Designing an antibody against an archaeal glycosyltransferase-like domain

A surface that mixes oily side chains, charges and backbone polar groups poses a chemical problem: a binder must cover the nonpolar parts without stranding polar groups away from water. The target here, a glycosyltransferase 2-like domain-containing protein from Candidatus Altarchaeales, presents such a mixture across helices, strands and loops.

Target sequence: MDKKISIIIPAYNEEKYIETTLSKLKEIKNREYENLEILVVENGSTDMTYEISKRYADADKNFKAFHLGKASAAIATNFGAKQATGEILMDTYTF

The starting antibody Fv, with its heavy and light chains: VH: EVQLQQSGPDLVKPGASVKISCKTSGYTYKFTTFHWVKQSHGKSLEWIGGILLILDKISYNQKFKDKATMTVDKSSSTGYMELRSLTSEDSAVYYCTRADLSKYLTIGFDYWGQGTLVTVSS VL: DIQMTQTTSSLSASLGDRVTITCSASQGIYKNLNWYQQKPDGTVKLLIYYASKLQSGVPSRFSGSGSGTDYSLTISNLEPEDIATYYCQQSASRPYTFGGGTKLEIK

The two are predicted to dock like this:
């Protein structure tokens, strides 16, 4: 009944912030909107951004983590859109 | 029906502040973003910033981060923008708008307020 | 910042004409391109999103196309209510940016 929403998170050197974002989305998925897919698309980080994101993806099938090497935020967003299975897409980078 | 209703026009003195409101109705806002746009007389539109309501994430156009402060009162479904230290360059029409992320692949501003004219006196 | 350019600032056409308005981006925006109509009274409406998708309630005489850096809006049968200024806007990267606008007048 609820449409599937895919949240695409392009990420570059976000190790200090990414876990806060992912834990908030996990809470929202569990309490407010169950049909939620989260895709982190890491694009060339030199910090722990990908490893943190992968930990969430390994723990919950609704979370996915990708790494692209150096790419623009737009390329990372479009990559996430191609991987997304949701009917509706939401891009957090444009914030 | 989706509506964004803005506060009326303001005539303000240089150096003062103004706070513009935008009351929204007719939709569930959980998966929406809320935005402000400036249009100086005879000129194009400039994105000031937006709020991603699901995460309470605020994003400013760097040009406006020292000029504008955006807030939302979720209980009244009303967004606010305060412009500070006003100069004649701040005289413009200011629009609120939204994007319903449950309907779009990208951020498209599908409903707009009627605009609020701010005039900074000389 | 991604610059959006509408090289034609003003355009005159006759009723019934087919009109094309163009917009270019300073870098690829991957179809993250929207078109807006601003009426003379200041009313703004979304016409086209994601380069080519027609917004609900918009007449089918409006269509959009393009990819990469080059995009266009076409009005296939110009009507009097189409007197307005048309803006393109990219949503690929913050800050979101608008073209300078193309003012359409009926001659």
């Amino acid at each position: 009944m609820d449409k599937k929403i895919s949240i695409i998170i392009p990420a570059y050197n976000e190790e200090k912030y990414i876990e806060t974002t992912l834990s908030k989305l996990k809470e929202i998925k569990n309490r407010e909107y169950e049909n939620l897919e989260i895709l982190v698309v890491e694009n060339g980080s030199t910090d722990m951004t990908y490893e943190i994101s992968k930990r969430y993806a390994d723990a919950d099938k609704n979370f996915k983590a990708f790494h692209l090497g150096k790419a623009s935020a737009a390329i990372a967003t479009n990559f996430g859109a191609k991987q997304a299975t949701g009917e509706i897409l939401m891009d957090t980078y444009t914030f | 029906e989706v509506q964004l209703q803005q506060s009326g026009p303001d005539l303000v003195k240089p150096g003062a502040s103004v706070k513009i409101s935008c009351k929204t109705s007719g939709y569930t806002y959980k998966f929406t973003t809320f935005h402000w746009v400036k249009q100086s007389h005879g000129k194009s539109l400039e994105w000031i910033g937006g709020i991603l309501l699901i995460l309470d994430k605020i994003s400013y156009n760097q040009k406006f981060k020292d000029k504008a402060t955006m807030t939302v009162d979720k209980s009244s479904s009303t967004g606010y923008m305060e412009l500070r230290s006003l100069t004649s360059e701040d005289s413009a029409v200011y629009y609120c708008t939204r994007a319903d992320l449950s309907k779009y692949l990208t951020i498209g501003f599908d409903y707009w307020g009627q605009g609020t004219l701010v005039t900074v006196s000389s | 910042d991604i610059q959006m350019t509408q090289t034609t600032s003003s355009l005159s056409a006759s009723l019934g004409d087919r009109v094309t308005i163009t917009c270019s981006a300073s870098q690829g925006i991957y179809k993250n391109l929207n078109w807006y109509q601003q009426k003379p009274d200041g009313t703004v409406k979304l016409l086209i999103y994601y380069a080519s998708k027609l917004q609900s309630g918009v007449p089918s005489r409006f269509s959009g196309s393009g990819s990469g850096t080059d995009y266009s809006l076409t009005i296939s049968n110009l009507e009097p209510e189409d007197i307005a200024t048309y803006y393109c806007q990219q949503s690929a990267s913050r800050p979101y940016t608008f073209g300078g606008g193309t003012k359409l007048e009926i001659k």

Every structure and binding outcome here comes from prediction, and none has been measured. Numbering is sequential along each chain and follows no antibody scheme. Binder residues are marked heavy or light, and each step is compared with the reference, the best design so far.

Problem 1. Would heavy T33M/L55S with light Y96Q make the binder better?

Solution. Probably not; it looks worse in the prediction. The substitutions put a longer side chain in CDR-H1, a small polar one in CDR-H2 and an amide in place of a CDR-L3 ring. Neither design can be placed reliably on the target, so contacts offer no explanation. The start remains the reference.

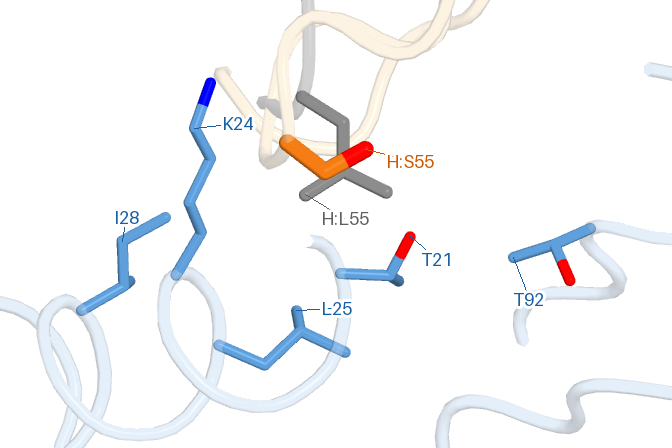
Heavy L55S, with the old side chain gray, the new one orange, and target T21, K24, L25, I28 and T92 blue. Each close-up shows one of several predicted models, with close polar atoms joined by dashes; some don't hold up in repeat predictions, and the text doesn't count them.

Problem 2. What is the expected effect of heavy F31L on binding?

Solution. It is expected to diminish binding and is dropped. Leucine keeps this CDR-H1 position hydrophobic but gives up the ring. Aromatic surface may matter here, though neither design has a dependable pose to show it.

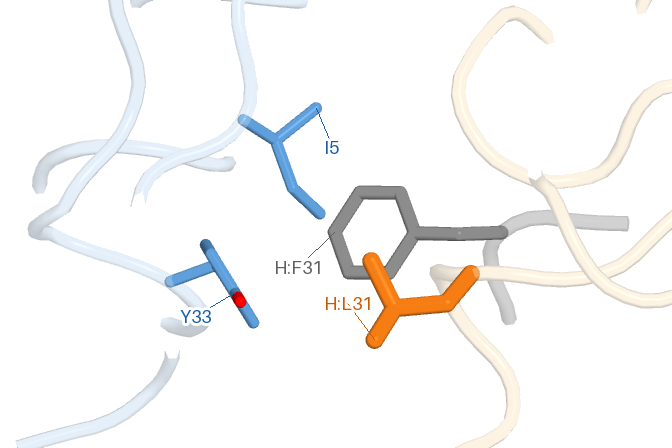
Heavy F31L beside target I5 and Y33.

Problem 3. If light Y96N is introduced, does binding go down?

Solution. No, predicted binding goes up, and this variant becomes the reference. The antibody now settles into a defined pose, yet the smaller CDR-L3 side chain makes no lasting contact with the target. The benefit is presumably indirect.

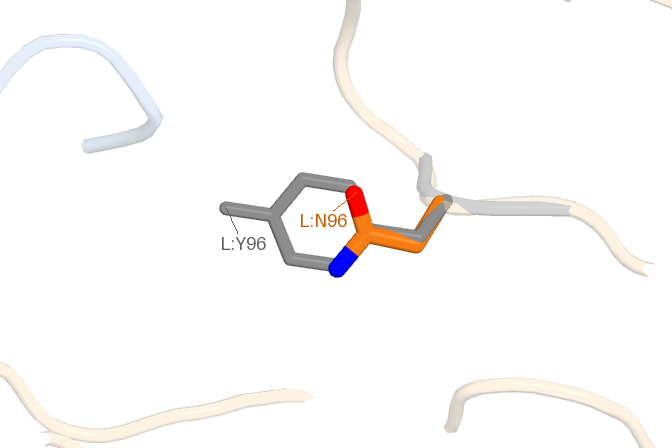
Light Y96N in superposition, with no target residue near enough to draw.

Problem 4. Does heavy I107R lose or gain affinity relative to the reference?

Solution. Neither gain nor loss is predicted, and the reference stands. The CDR-H3 isoleucine has no consistent partner, whereas arginine forms a salt bridge with target D91 and lies against target T94, hydrogen bonding to it. The cost of taking water away from the charges may cancel the benefit.

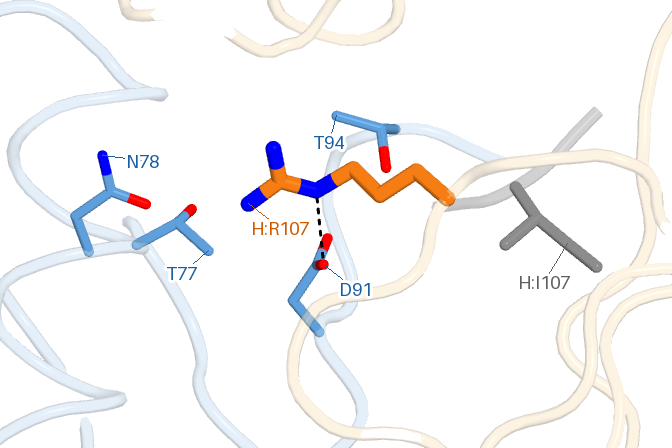
Heavy I107R with target T77, N78, D91 and T94.

Problem 5. Is heavy T33D/L55R/S59T predicted to be the better binder?

Solution. No, it is predicted far worse and is discarded. In the reference, heavy T33 in CDR-H1 and heavy S59 in CDR-H2 rest against target F95, while heavy L55 meets target helix residues T21 and L25. The variant has no reliable pose. Placing charges against largely nonpolar surfaces is a plausible cause, but no substitution is isolated.

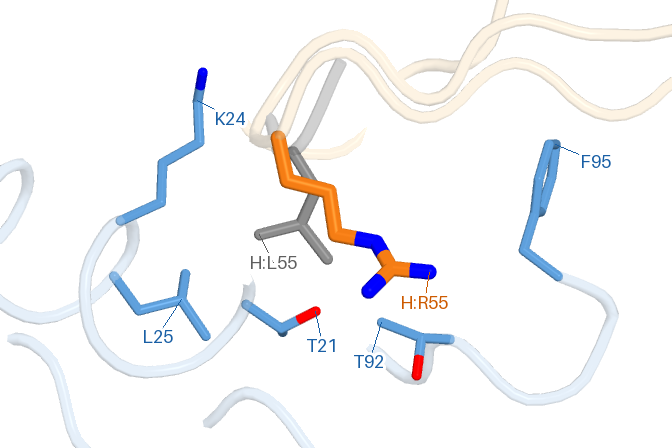
Heavy L55R in superposition, with target T21, K24, L25, T92 and F95.

Problem 6. Would heavy K30S/L55E/L105I make the binder better?

Solution. Probably not; it looks far worse in the model, so the reference stays. Serine cannot keep the salt bridge from heavy K30 in CDR-H1 to target E32, and glutamate puts a charge where leucine meets target L25. Heavy L105 in CDR-H3 only grazes target T77, N78 and D91 beforehand. The variant's placement is uncertain. Polar, positive and negative replacements of heavy L55 have all appeared in poorer designs, suggesting a hydrophobic preference, though always alongside other substitutions.

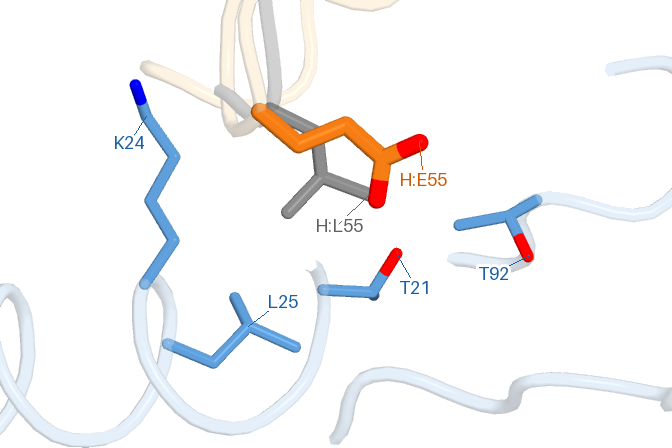
Heavy L55E in superposition, with target T21, K24, L25 and T92.

Problem 7. What should heavy L52W/S102F with light S91V do to binding?

Solution. The set is expected to diminish binding and is not kept. Heavy L52 in CDR-H2 fits against target T92 and F95. Heavy S102 in CDR-H3 just reaches target I88 and L89, and light S91 in CDR-L3 brushes target T94. Every replacement is bulkier, so crowding is possible, but the variant gives no trustworthy pose to check.

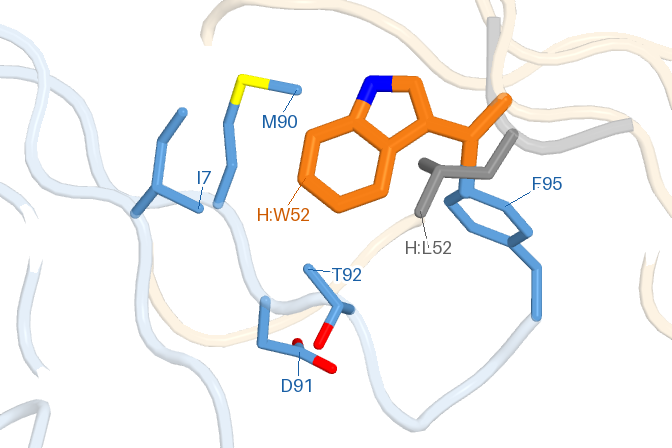
Heavy L52W among target I7, M90, D91, T92 and F95.

Problem 8. With heavy K103E/I107R and light R94L, does binding go down?

Solution. No, predicted binding rises greatly, making this the reference. In CDR-L3, light L94 keeps the arginine's contact with target T94 but not F95. In CDR-H3, heavy E103 skims target E87 as well as L89, and heavy R107 has no stable partner this time. Elsewhere, heavy L55 gains target T92 and heavy L101 gains target I5, while heavy H35 leaves target F95. Since heavy I107R alone is neutral, the gain probably needs one or both of the other substitutions, perhaps through this shift in packing.

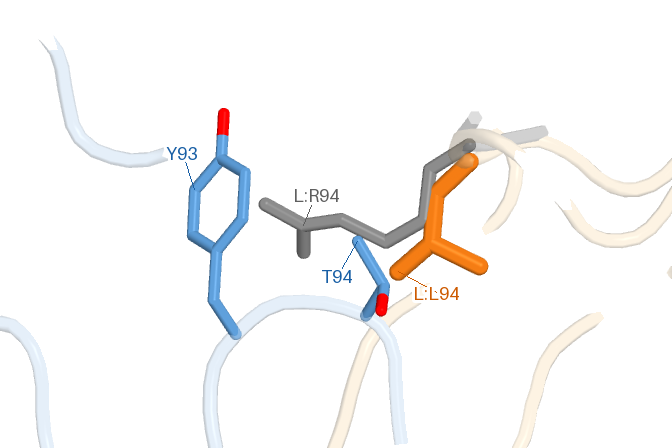
Light R94L in superposition, with target Y93 and T94.

Problem 9. Does light N96F lose or gain affinity?

Solution. It loses a great deal of predicted affinity and is set aside. Unlike asparagine, the ring reaches target T94. Heavy R107 also pairs with target D91, and heavy H35 regains target F95. However, heavy L55 leaves target T92, heavy D56 loses its salt bridge to target K24, and heavy K57 moves its hydrogen bond from the backbone of target T92 to that of F95. The ring seems to reseat the antibody at the expense of CDR-H2.

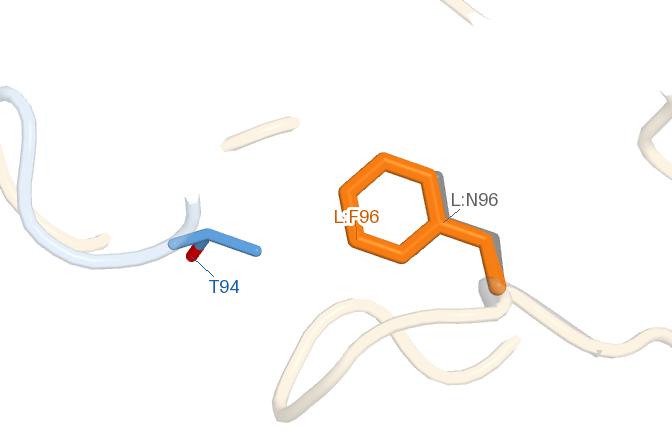
Light N96F in superposition, with target T94.

Problem 10. Is heavy I54M/K57T with light L94K predicted to bind better?

Solution. No, it is predicted far worse, and the reference holds. Beforehand, heavy I54 in CDR-H2 nestles against target L25 and I28, heavy K57 bonds to the target T92 backbone and lies along F95, and light L94 touches target T94. Afterwards, no credible pose emerges. Methionine's flexibility, threonine's short reach or lysine's charge could each contribute.

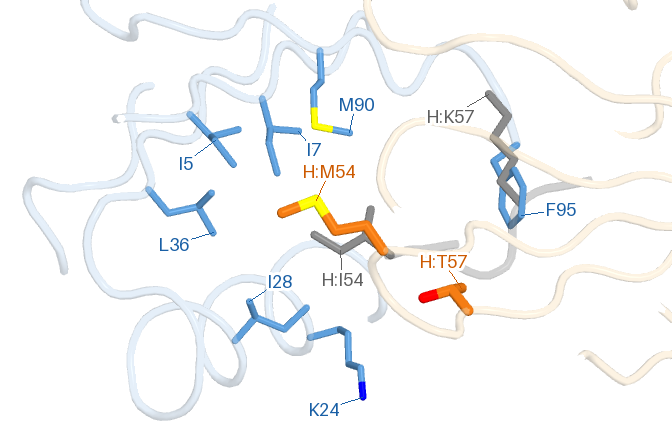
Heavy I54M/K57T with target I5, I7, K24, I28, L36, M90 and F95.

Problem 11. Would heavy K57R/D110A with light N96F make the binder better?

Solution. Probably, yes; the prediction improves and this becomes the reference. Heavy R57 keeps the contact with target F95 and hydrogen bonds to target T21 instead of T92. Light F96 now leans on target Y93. Heavy position 110 in CDR-H3 has no regular target contact before or after. Heavy F31 gains target M90 as heavy L52 loses it, heavy L105 gains target D91, and heavy L55 trades target T21 and T92 for K24.

Light N96F is harmful alone, so its effect evidently depends on heavy K57R, heavy D110A or both. Arginine's longer reach may let CDR-H2 tolerate the ring's presence.

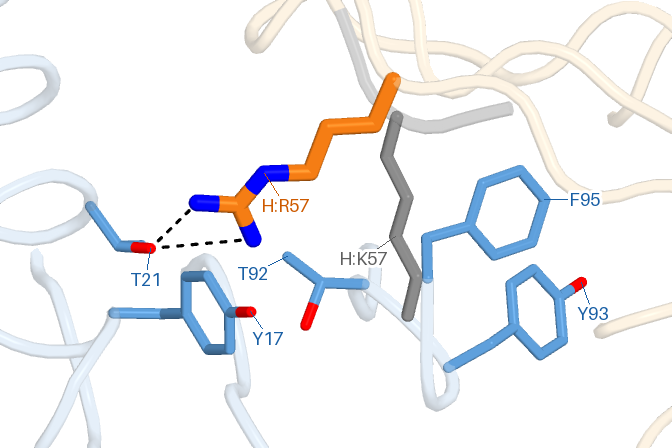
Heavy K57R with target Y17, T21, T92, Y93 and F95.

Problem 12. What effect is expected from heavy L52I/S102H with light Y30W?

Solution. Binding is expected to fall sharply, and the set is rejected. Heavy I52 still meets target T92 and F95, and heavy H102 retains the main-chain hydrogen bond with target L89. In CDR-L1, light Y30 sits against target I75 and has a backbone hydrogen bond with target N78, whereas tryptophan contacts target S72 instead. Heavy I54 gains target M90, and heavy L55 shifts from target K24 to T21. Losing the tyrosine's hold on the helix is a likely but unisolated cause.

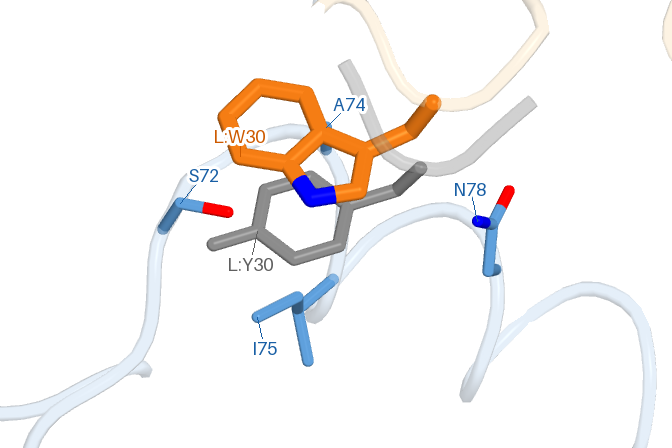
Light Y30W with target S72, A74, I75 and N78.

Problem 13. If heavy S102R and light Y50F/F96Y are introduced, does binding go down?

Solution. Yes, predicted binding drops, so the reference is kept. Heavy R102 preserves the backbone bond to target L89, and light position 50 in CDR-L2 stays marginally in touch with target N78. With an added hydroxyl, the ring at light 96 moves from target Y93 to T94. Light L94 loses target F95, although heavy D56 regains its salt bridge to target K24. Poorer packing on the target's terminal loop may explain the decline.

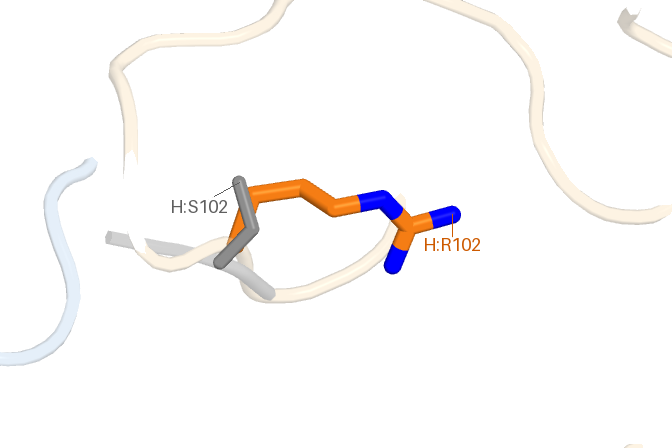
Heavy S102R, with no target residue within drawing range.

Problem 14. Does heavy T32Y gain or lose affinity against the reference?

Solution. It loses modelled affinity and is not carried forward. Either side chain at this CDR-H1 position only brushes target M90. Heavy I54 and L101 actually gain contact with target M90, and heavy L101 with target I5, so the contacts do not explain the loss.

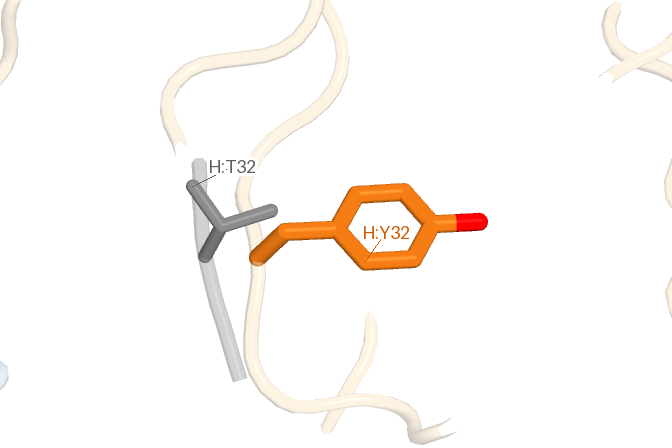
Heavy T32Y, with no target residue close enough to show.

Problem 15. Is light K31Q predicted to be the better binder?

Solution. No, it is predicted comparable, leaving the reference unchanged. Neither lysine nor glutamine at this CDR-L1 position engages the target consistently, so the charge appears dispensable. Heavy L105 loses contact with target D91 at no evident cost.

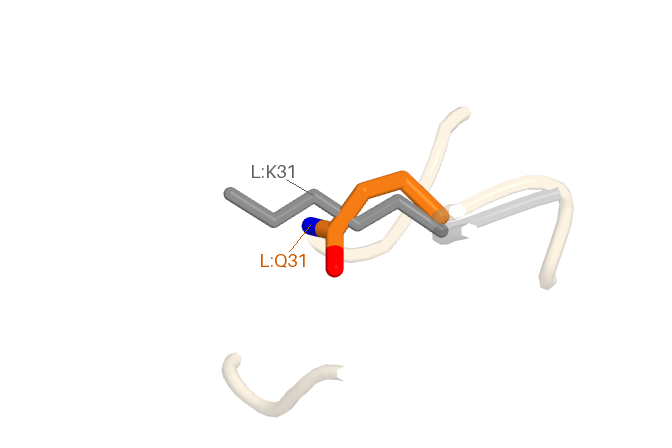
Light K31Q, with no target residue near enough to appear.

Problem 16. Would heavy K30Y/F31L/L105P make the binder better?

Solution. Probably not; computed binding looks worse, and the reference stays. Heavy Y30 exchanges the salt bridge to target E32 for glancing contact with E32 and Y33. Heavy L31 keeps target I5 and Y33 but loses M90, consistent with step 2. Heavy L105 spans target T77, A81, L89, M90 and D91, whereas proline reaches only A81. Heavy R107 also loses target T77, D91 and Y93, perhaps because proline reshapes CDR-H3. New contacts from heavy I54 to target M90 and heavy L55 to target T21 apparently cannot compensate.

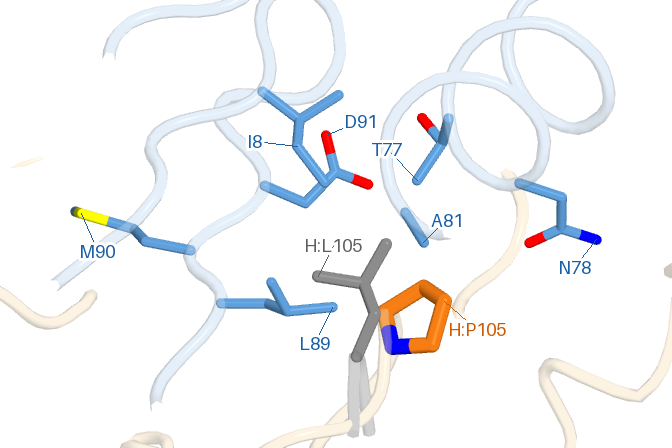
Heavy L105P with target I8, T77, N78, A81, L89, M90 and D91.

The best design is that of step 11, carrying heavy K57R/K103E/I107R/D110A and light R94L/Y96F. It is predicted to bind far better than the start, with a confidently modelled interface.

Its sequence: VH: EVQLQQSGPDLVKPGASVKISCKTSGYTYKFTTFHWVKQSHGKSLEWIGGILLILDRISYNQKFKDKATMTVDKSSSTGYMELRSLTSEDSAVYYCTRADLSEYLTRGFAYWGQGTLVTVSS VL: DIQMTQTTSSLSASLGDRVTITCSASQGIYKNLNWYQQKPDGTVKLLIYYASKLQSGVPSRFSGSGSGTDYSLTISNLEPEDIATYYCQQSASLPFTFGGGTKLEIK

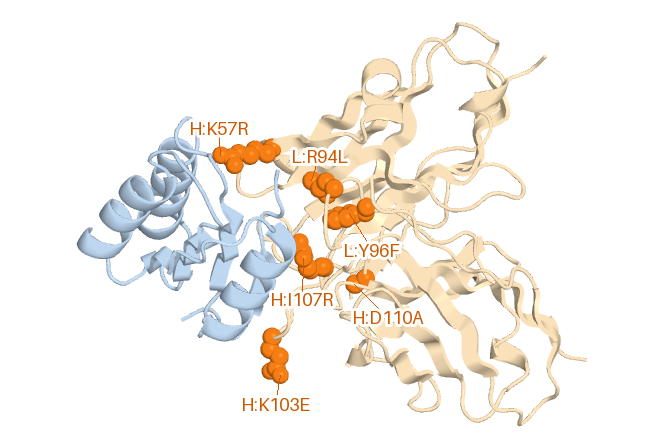
The whole final complex, with the target pale blue, the binder pale orange and side chains that differ from the start as orange spheres.

The predictions favor broad hydrophobic coverage of this target. That means an aromatic heavy F31 against target I5, Y33 and M90, aliphatic heavy I54 and L55 on the helix around target L25, and leucines at heavy 101 and 105 along target I88 to D91. Heavy L52 and S59 and light L94 and F96 hold the target's terminal loop, while light Y30 holds target I75 and N78.

They also favor well-placed positive side chains: heavy K30 for target E32, heavy R107 for target D91 and heavy R57 for target T21. Heavy S102 and E103 pair through their backbones with target L89 and E87.

They argue against polar or charged residues at heavy 55, bulk at heavy 102, proline at heavy 105 and tryptophan at light 30, although each is tested only in combination. Single substitutions warn against leucine at heavy 31, tyrosine at heavy 32, and phenylalanine at light 96 without its accompanying heavy-chain changes.